Designing a minibinder against a DUF4314 domain

This site asks a binder to cover exposed hydrophobic side chains that lie among aspartates and glutamates, and burying the former risks stripping water from the latter. The target is a DUF4314 domain-containing protein from Bacillales, possibly one domain of it. Nothing here has been assayed, and all structures and effects on binding are computed.

Target sequence: MRVAKRISDEFKRKIEERKETFKSGARIVVVETIDDPTPLPKGLEGTVRFVDDIGSIHPIWDNGSTLAALLEDKIKLI

Starting binder, 76 residues: SPEELLELVEIFIETYRRTPLDQRPRRFRRYRPIFLEEAALVAESPEEAERLTREIEALLERGRAEVEEEARRRNQ

Backbone model:
């Protein structure tokens, strides 16, 4: 039975996967509107600066925002 | 493992400390449910899930309070 260990490892792996996927300078797009007081709309493009140790993408969005895309936010490479 | 999950919560608190003030409430609001959901998934019993949840919430609250207290002292 490895469900508990696998799930913890999955979370760590998701963070590492994000760090591997979203390199500095990569072009990205918001897949689903990030629902927040200052939302990032679906289809907004940006450029990755870095990914932090908890999996947040820190970009410069084309609209000038620097709002981080958090681990649960749906972002794709262009 | 529950121990690795608590380690990730500690890492979150460290990144929270380095987060711009205007982004801190959003970061806390968005990551907290993820940690609690993971606690329910990694626990081996309902009693362990409840204990782990309480421990995660205590760590998050202490970490946030310590960061805010430290900032207040620097402004003195």
């Amino acid at each position: 039975m490895r469900v508990a260990k696998r799930i913890s490892d999955e979370f760590k792996r998701k963070i590492e996967e994000r760090k591997e996927t979203f390199k500095s300078g990569a072009r990205i797009v918001v897949v689903e509107t990030i629902d927040d007081p200052t939302p990032l709309p679906k289809g907004l493009e940006g450029t990755v600066r870095f990914v932090d140790d908890i999996g947040s993408i820190h970009p410069i969005w084309d609209n000038g925002s620097t709002l981080a895309a958090l681990l649960e936010d749906k972002i794709k490479l262009i | 493992s529950p121990e690795e999950l608590l380690e990730l919560v500690e890492i979150f608190i460290e990144t929270y400390r380095r987060t711009p003030l205007d982004q801190r409430p959003r970061r806390f609001r968005r990551y907290r449910p993820i940690f609690l959901e993971e606690a329910a998934l990694v626990a081996e019993s309902p009693e362990e899930a409840e204990r782990l949840t309480r421990e995660i919430e205590a760590l998050l609250e202490r970490g946030r309070a310590e960061v805010e207290e430290e900032a207040r002292r620097r402004n003195q």

The target presents Ile7 and Phe11 on a helix, and Ile54, Leu67, Leu70 and Leu71 on loops, near acidic Asp36, Asp52, Asp53, Glu72 and Asp73. The binder lays two helices across this surface. Each mutant is compared with the parent sequence, meaning the best design so far.

The first mutant changes tyrosine 31 to lysine and glutamate 38 to tryptophan, both on the second helix, and is predicted to bind worse. In the parent, Tyr31 packs against target Ile54, Leu70 and Leu71 and hydrogen bonds to Ser56 and the backbone of Ile54 and Leu71. Glu38 rests on target Phe11. The mutant has no reliable placement, so the lost ring is only a plausible cause.

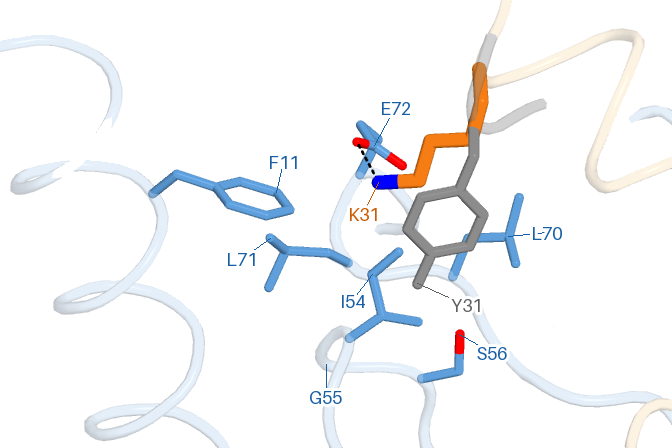
Tyrosine 31 to lysine near target Ile54, Ser56 and Leu71, with the old side chain gray, the new orange and target residues blue. Dashes in these pictures mark polar contacts in a single prediction; the discussion ignores those that don't recur across predictions.

With serine 1 changed to leucine and phenylalanine 35 to valine, the binder underperforms the parent sequence in the prediction. Ser1 makes a backbone hydrogen bond to target Ser8, and Phe35, on the second helix, meets target Phe11. Valine may be too short to do so, but the mutant's position is uncertain.

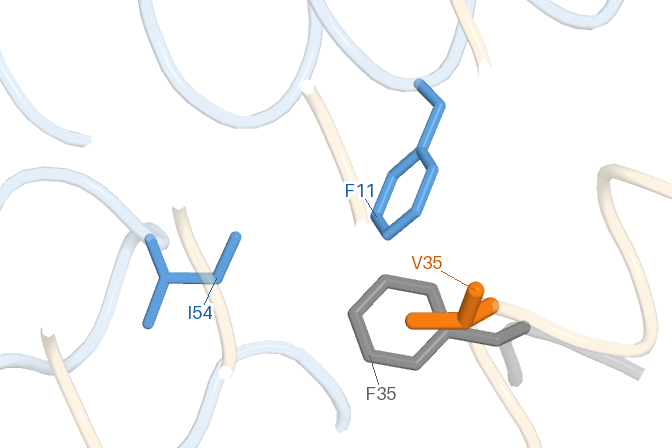
Phenylalanine 35 to valine, overlaid on the parent's pose, with target Phe11 and Ile54.

Changing glutamate 37 to arginine and valine 42 to isoleucine is worth a look, because it greatly improves predicted binding. On the second helix, Glu37 has no steady partner, whereas Arg37 forms a salt bridge with target Glu72. Val42 packs against target Ile7, while Ile42 only grazes Ala4, Ile7 and Ser8. Elsewhere, Glu4 pairs with target Lys12 and Arg29 meets target Pro37. Reversing a charge beside an acidic surface is the likeliest explanation, though neither replacement is tested alone. Both are carried forward.

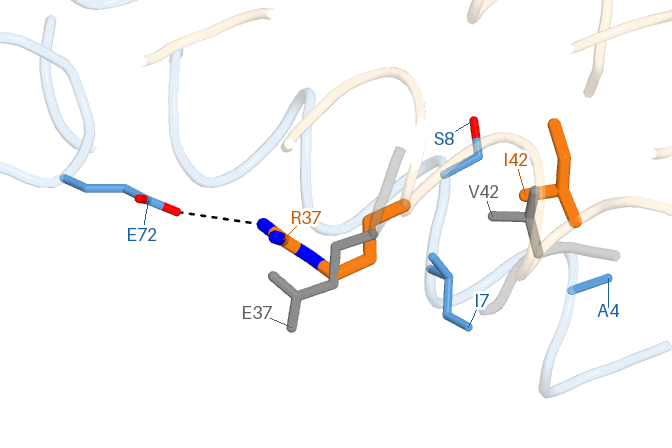
Valine 42 to isoleucine and glutamate 37 to arginine, with target Ala4, Ile7, Ser8 and Glu72.

The computed effect of serine 1 to glycine with leucine 41 to lysine is positive. Gly1 keeps the backbone bond to target Ser8, and Lys41, on the second helix, lies against target Ile7 as leucine does, presumably through its methylenes. Binder Glu4 loses its salt bridge. These contacts do not explain the gain, but both replacements join the parent sequence.

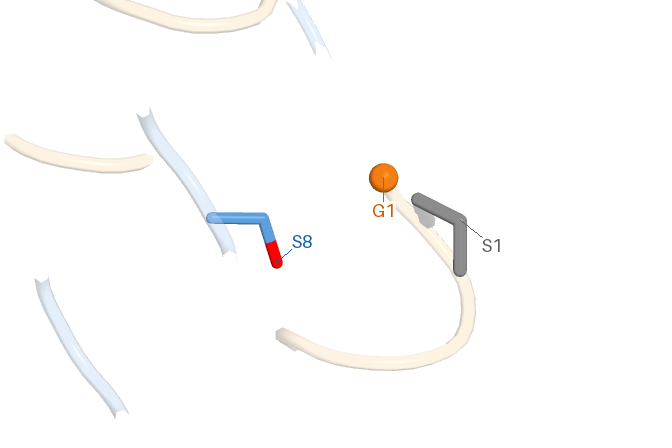
Serine 1 to glycine beside target Ser8.

For arginine 26 to leucine with isoleucine 34 to tyrosine, the modelled interface binds far worse. Arg26, early in the second helix, pairs with target Asp73, hydrogen bonds to the backbone of Thr38 and Ala68, and lies along Thr38, Leu67 and Leu70. Binder Ile34 contacts target Phe11, Leu71 and Glu72. No dependable complex emerges, but leucine cannot supply arginine's polar bonds.

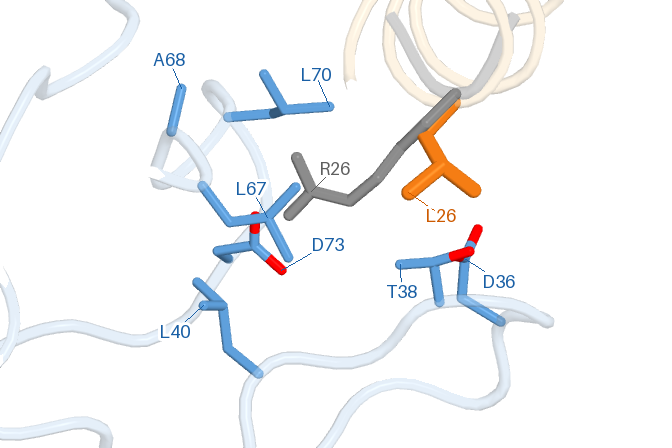
Arginine 26 to leucine, overlaid on the parent's pose, with target Thr38, Ala68 and Asp73.

The mutant carrying arginine 26 to asparagine and isoleucine 42 to leucine is predicted to bind far worse. Asn26 hydrogen bonds to target Asp36 and touches Pro37, giving up all of arginine's partners, while position 42 shifts from target Ile7 to Ser8. Binder Arg29 and Arg30 also lose salt bridges to target Asp36, suggesting a wider disturbance.

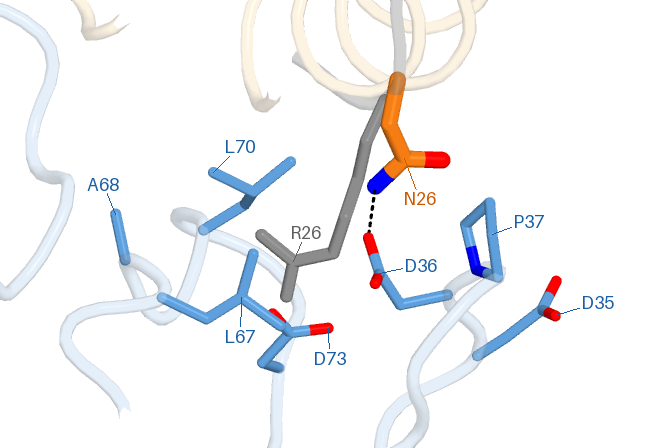
Arginine 26 to asparagine, with target Asp36, Pro37 and Asp73.

With tyrosine 31 changed to histidine and phenylalanine 35 to leucine, predicted binding falls far below the parent's. His31 still touches target Ile54 and Leu70 but makes none of tyrosine's hydrogen bonds, and Leu35 loses hold of target Phe11 and Ile54. The smaller side chains probably underfill this patch.

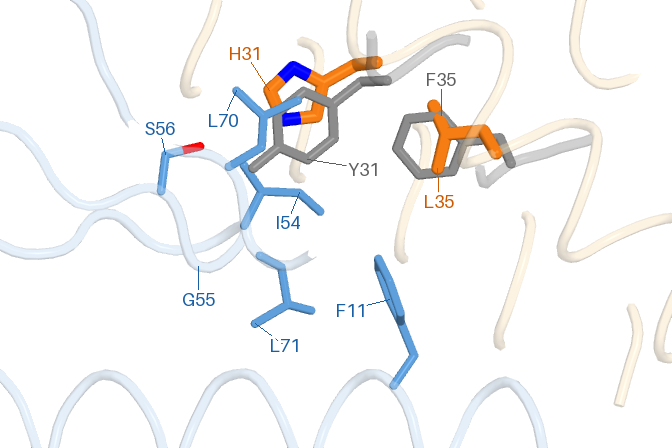
Tyrosine 31 to histidine and phenylalanine 35 to leucine, with target Phe11, Ile54 and Leu70.

Glutamine 23 to phenylalanine with phenylalanine 35 to methionine deserves attention, because it severely impairs predicted binding. Gln23, on the second helix, bonds to the backbone of target Thr66 and Ala68 and leans on Leu67. A phenyl ring cannot make those bonds, and methionine removes an aromatic contact, though the mutant's geometry is unresolved.

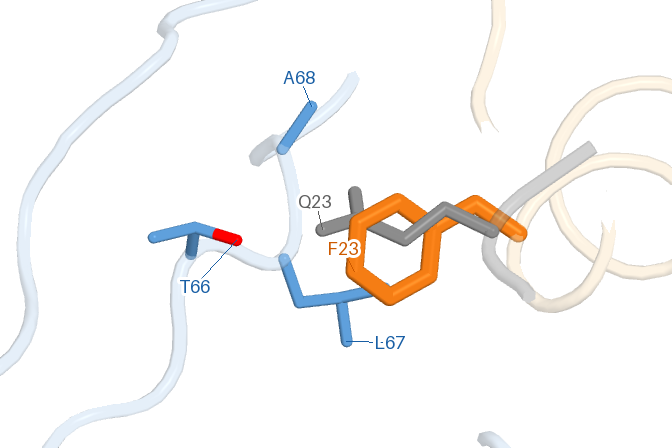
Glutamine 23 to phenylalanine, with target Thr66, Leu67 and Ala68.

The expected effect of threonine 15 to valine with glutamine 23 to tryptophan is strongly negative. Thr15, on the first helix, sits against target Asp52 and Ile54. Valine removes a hydroxyl near that acid, and tryptophan may be too bulky for glutamine's place on the target loop. Without a trustworthy complex, both ideas remain inferences.

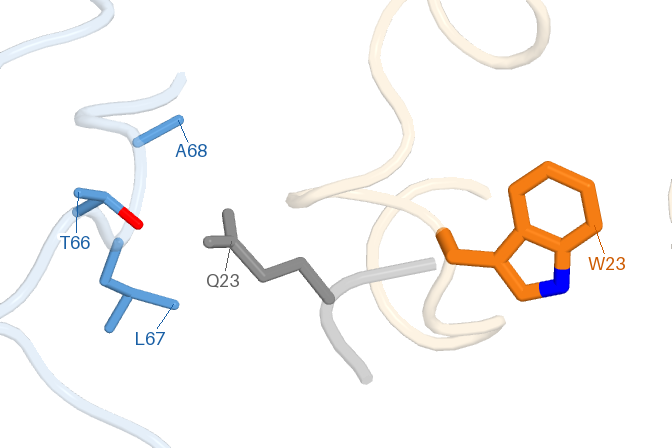
Glutamine 23 to tryptophan, overlaid on the parent's pose, with target Thr66, Leu67 and Ala68.

For leucine 5 to asparagine with phenylalanine 12 to tyrosine, both on the first helix, the modelled interface is much weaker. Leu5 covers target Phe11, whereas Asn5 merely brushes Ala4 and Lys5. Tyr12 retains the contact with target Ile54, but binder Leu8 loses it. Reduced hydrophobic burial may be the cost.

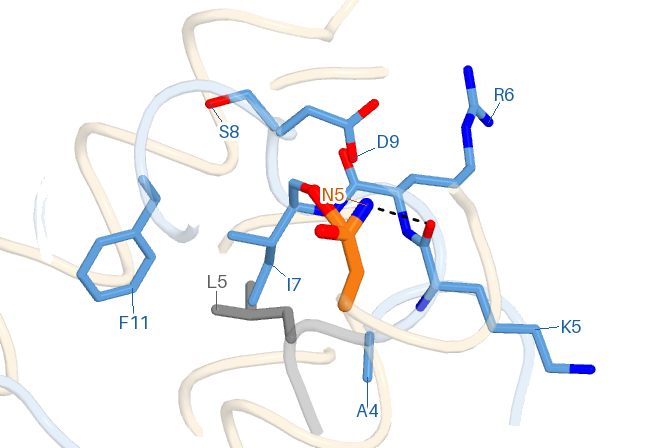
Leucine 5 to asparagine, with target Ala4, Lys5 and Phe11.

Changing glutamate 4 to proline and lysine 41 to methionine gives a mutant predicted to bind about as well as the parent sequence, which is retained. Position 4, on the first helix, only skims target Ser8 with either residue. Met41 lets go of target Ile7 while binder Glu38 picks it up, perhaps compensating.

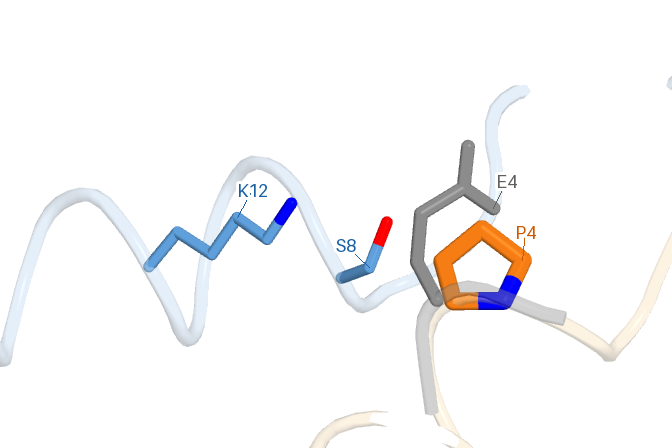
Glutamate 4 to proline, with target Ser8 and Lys12.

With arginine 26 changed to methionine and tyrosine 31 to leucine, the binder greatly underperforms the parent in the prediction and cannot be placed reliably. Neither new side chain can reproduce the hydrogen bonds to the target's loop backbone, which suggests that hydrophobic bulk is not enough.

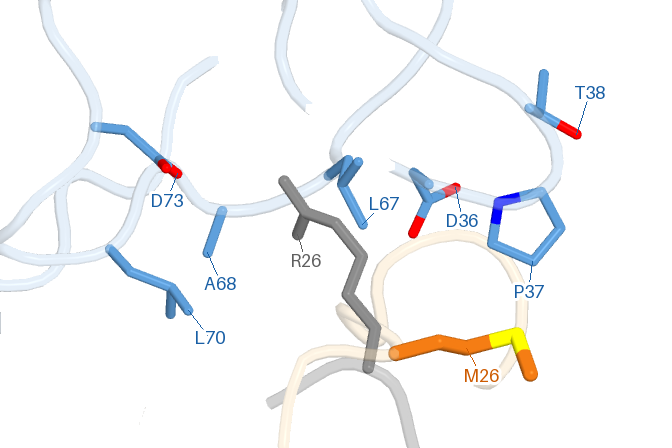
Arginine 26 to methionine, with target Thr38, Ala68, Leu70 and Asp73.

Arginine 26 to lysine with glutamate 44 to serine is instructive, because it sharply reduces predicted binding. Loop position 44 has no steady contact either way. Lys26 still touches target Leu70, but pairs with Asp36 instead of Asp73 and loses the backbone bonds. Charge alone apparently cannot replace the broad, planar guanidinium group.

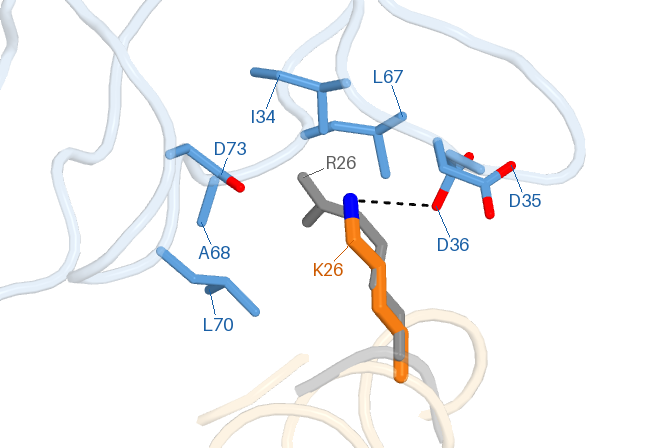
Arginine 26 to lysine, with target Asp36, Leu70 and Asp73.

The computed effect of arginine 37 to histidine with glutamate 44 to arginine is strongly negative. Histidine, shorter and mostly neutral, loses the salt bridge to target Glu72, and Arg44 finds no lasting partner. This supports a role for Arg37, although binder Leu8 and Arg26 also lose contact with target Ile54 and Thr38, respectively.

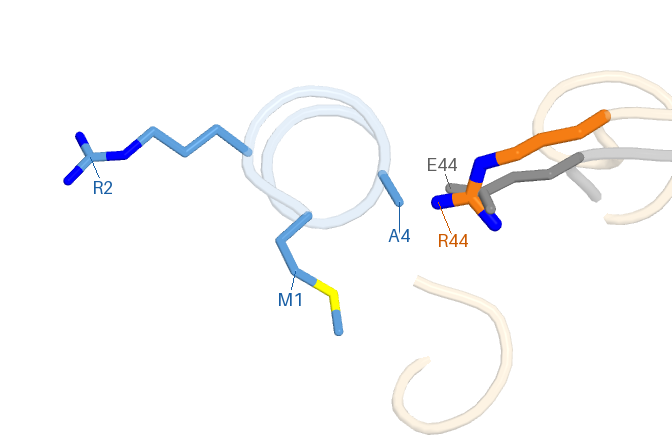
Glutamate 44 to arginine, with target Met1, Arg2 and Ala4.

For isoleucine 11 to phenylalanine with lysine 41 to glutamate, modelled binding is far worse. Ile11, on the first helix, abuts target Asp53, and Lys41 lies on target Ile7. The ring might crowd its neighbors, or the acidic target might repel the added carboxylate, but no credible pose distinguishes these possibilities.

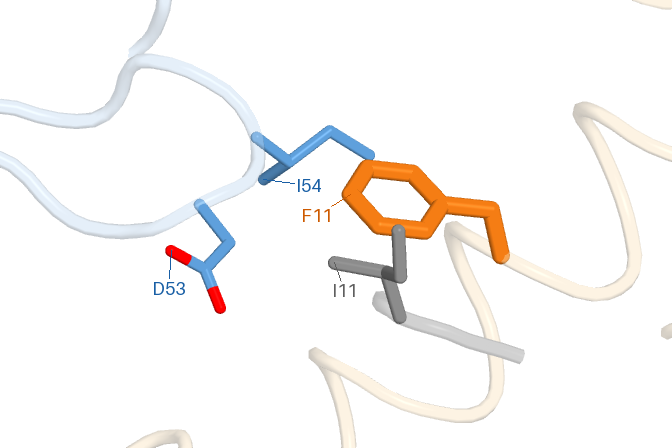
Isoleucine 11 to phenylalanine, with target Asp53 and Ile54.

The mutant with arginine 26 to valine and glutamate 38 to tyrosine is predicted to bind far worse. Tyr38 keeps target Phe11, adds Ile7 and hydrogen bonds to Lys14, while Val26 only touches target Asp36. The new contacts seem unable to repay the loss of arginine's network.

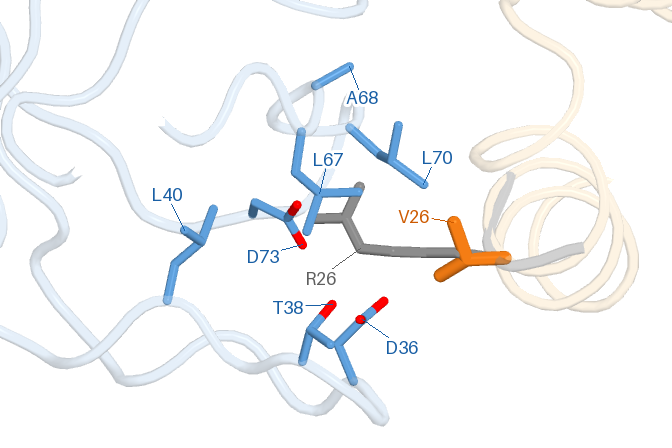
Arginine 26 to valine, with target Asp36, Thr38 and Asp73.

With isoleucine 11 changed to lysine and arginine 26 to methionine, computed binding falls far short of the parent's. Lysine could in principle pair with target Asp53, which Ile11 contacts, but there is no convincing complex to show it. Methionine, meanwhile, cannot form the salt bridge to target Asp73.

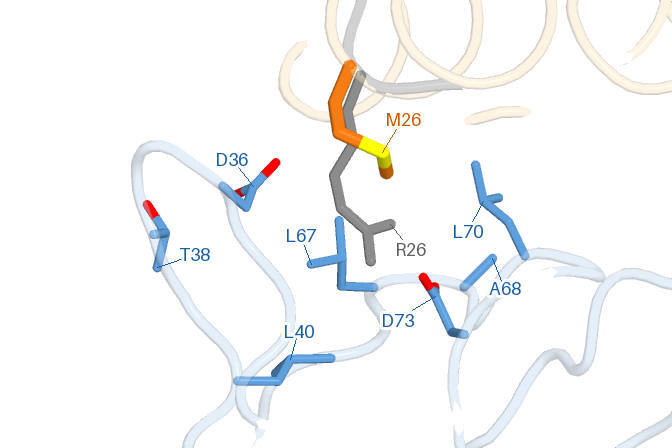
Arginine 26 to methionine, with target Asp36, Leu67 and Asp73.

Leucine 8 to isoleucine with tyrosine 31 to lysine merits a look, because it greatly weakens predicted binding. Leu8, on the first helix, spans target Phe11, Lys12 and Ile54. Branching nearer the backbone could spoil that fit, and lysine lacks tyrosine's ring and hydroxyl, though the bound arrangement is uncertain.

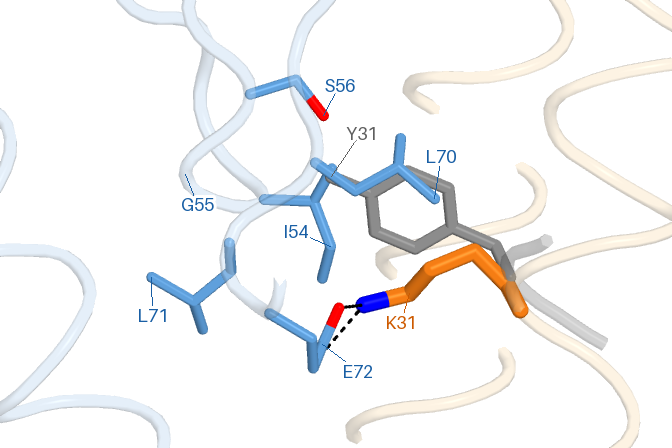
Tyrosine 31 to lysine, with target Ile54, Ser56, Leu70 and Leu71.

The expected effect of phenylalanine 12 to glutamate with glutamate 38 to histidine is strongly negative. Glu12 and His38 preserve the contacts with target Ile54 and Phe11, and binder Arg18 gains a salt bridge to target Asp53. However, binder Thr15 and Ile34 lose target Ile54 and Leu71, respectively. A carboxylate against a hydrophobic residue flanked by acids is probably costly.

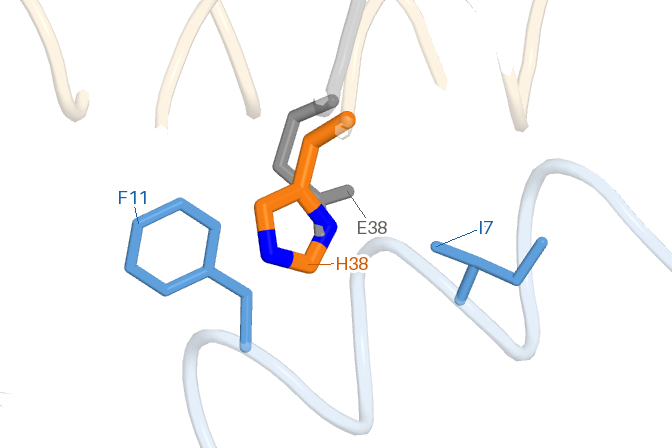
Glutamate 38 to histidine, with target Ile7 and Phe11.

The best design overall carries serine 1 to glycine, glutamate 37 to arginine, leucine 41 to lysine and valine 42 to isoleucine. Its interface is confidently modelled, and it is predicted to bind far better than the starting binder.

Final sequence: GPEELLELVEIFIETYRRTPLDQRPRRFRRYRPIFLREAAKIAESPEEAERLTREIEALLERGRAEVEEEARRRNQ

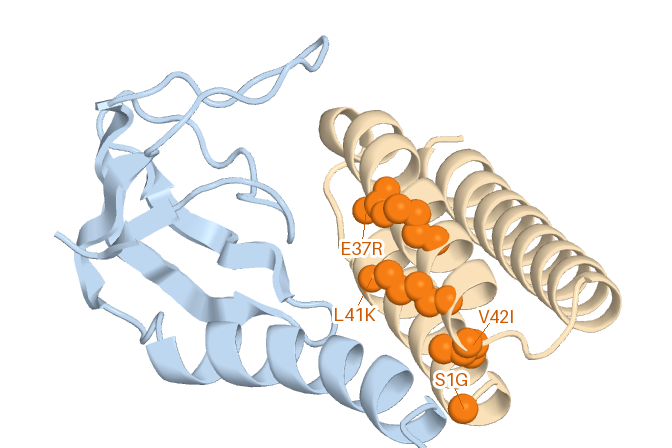
The whole final complex, with the target pale blue, the binder pale orange and side chains that differ from the start as orange spheres.

The predictions favor a binder whose side chains both pack and hydrogen bond against the target's loops: arginine at 26 for Asp73 and nearby backbone, tyrosine at 31 for Ile54, Ser56 and Leu71, and glutamine at 23 for the backbone of Thr66 and Ala68. They favor hydrophobic cover for target Phe11 and Ile54, supplied by binder Leu5, Leu8, Phe12, Ile34 and Phe35. Around that core, binder Arg27, Arg29, Arg30 and Arg37 meet the target's acids, with Arg37 reaching Glu72.

Because replacements come in pairs, individual preferences remain inferences. Binder positions 4 and 41 appear more tolerant than the core. The predictions argue against replacing Arg26, even with lysine, shrinking the rings at 31 and 35, putting aromatics at 23, or introducing polar and acidic groups against the target's hydrophobic patch.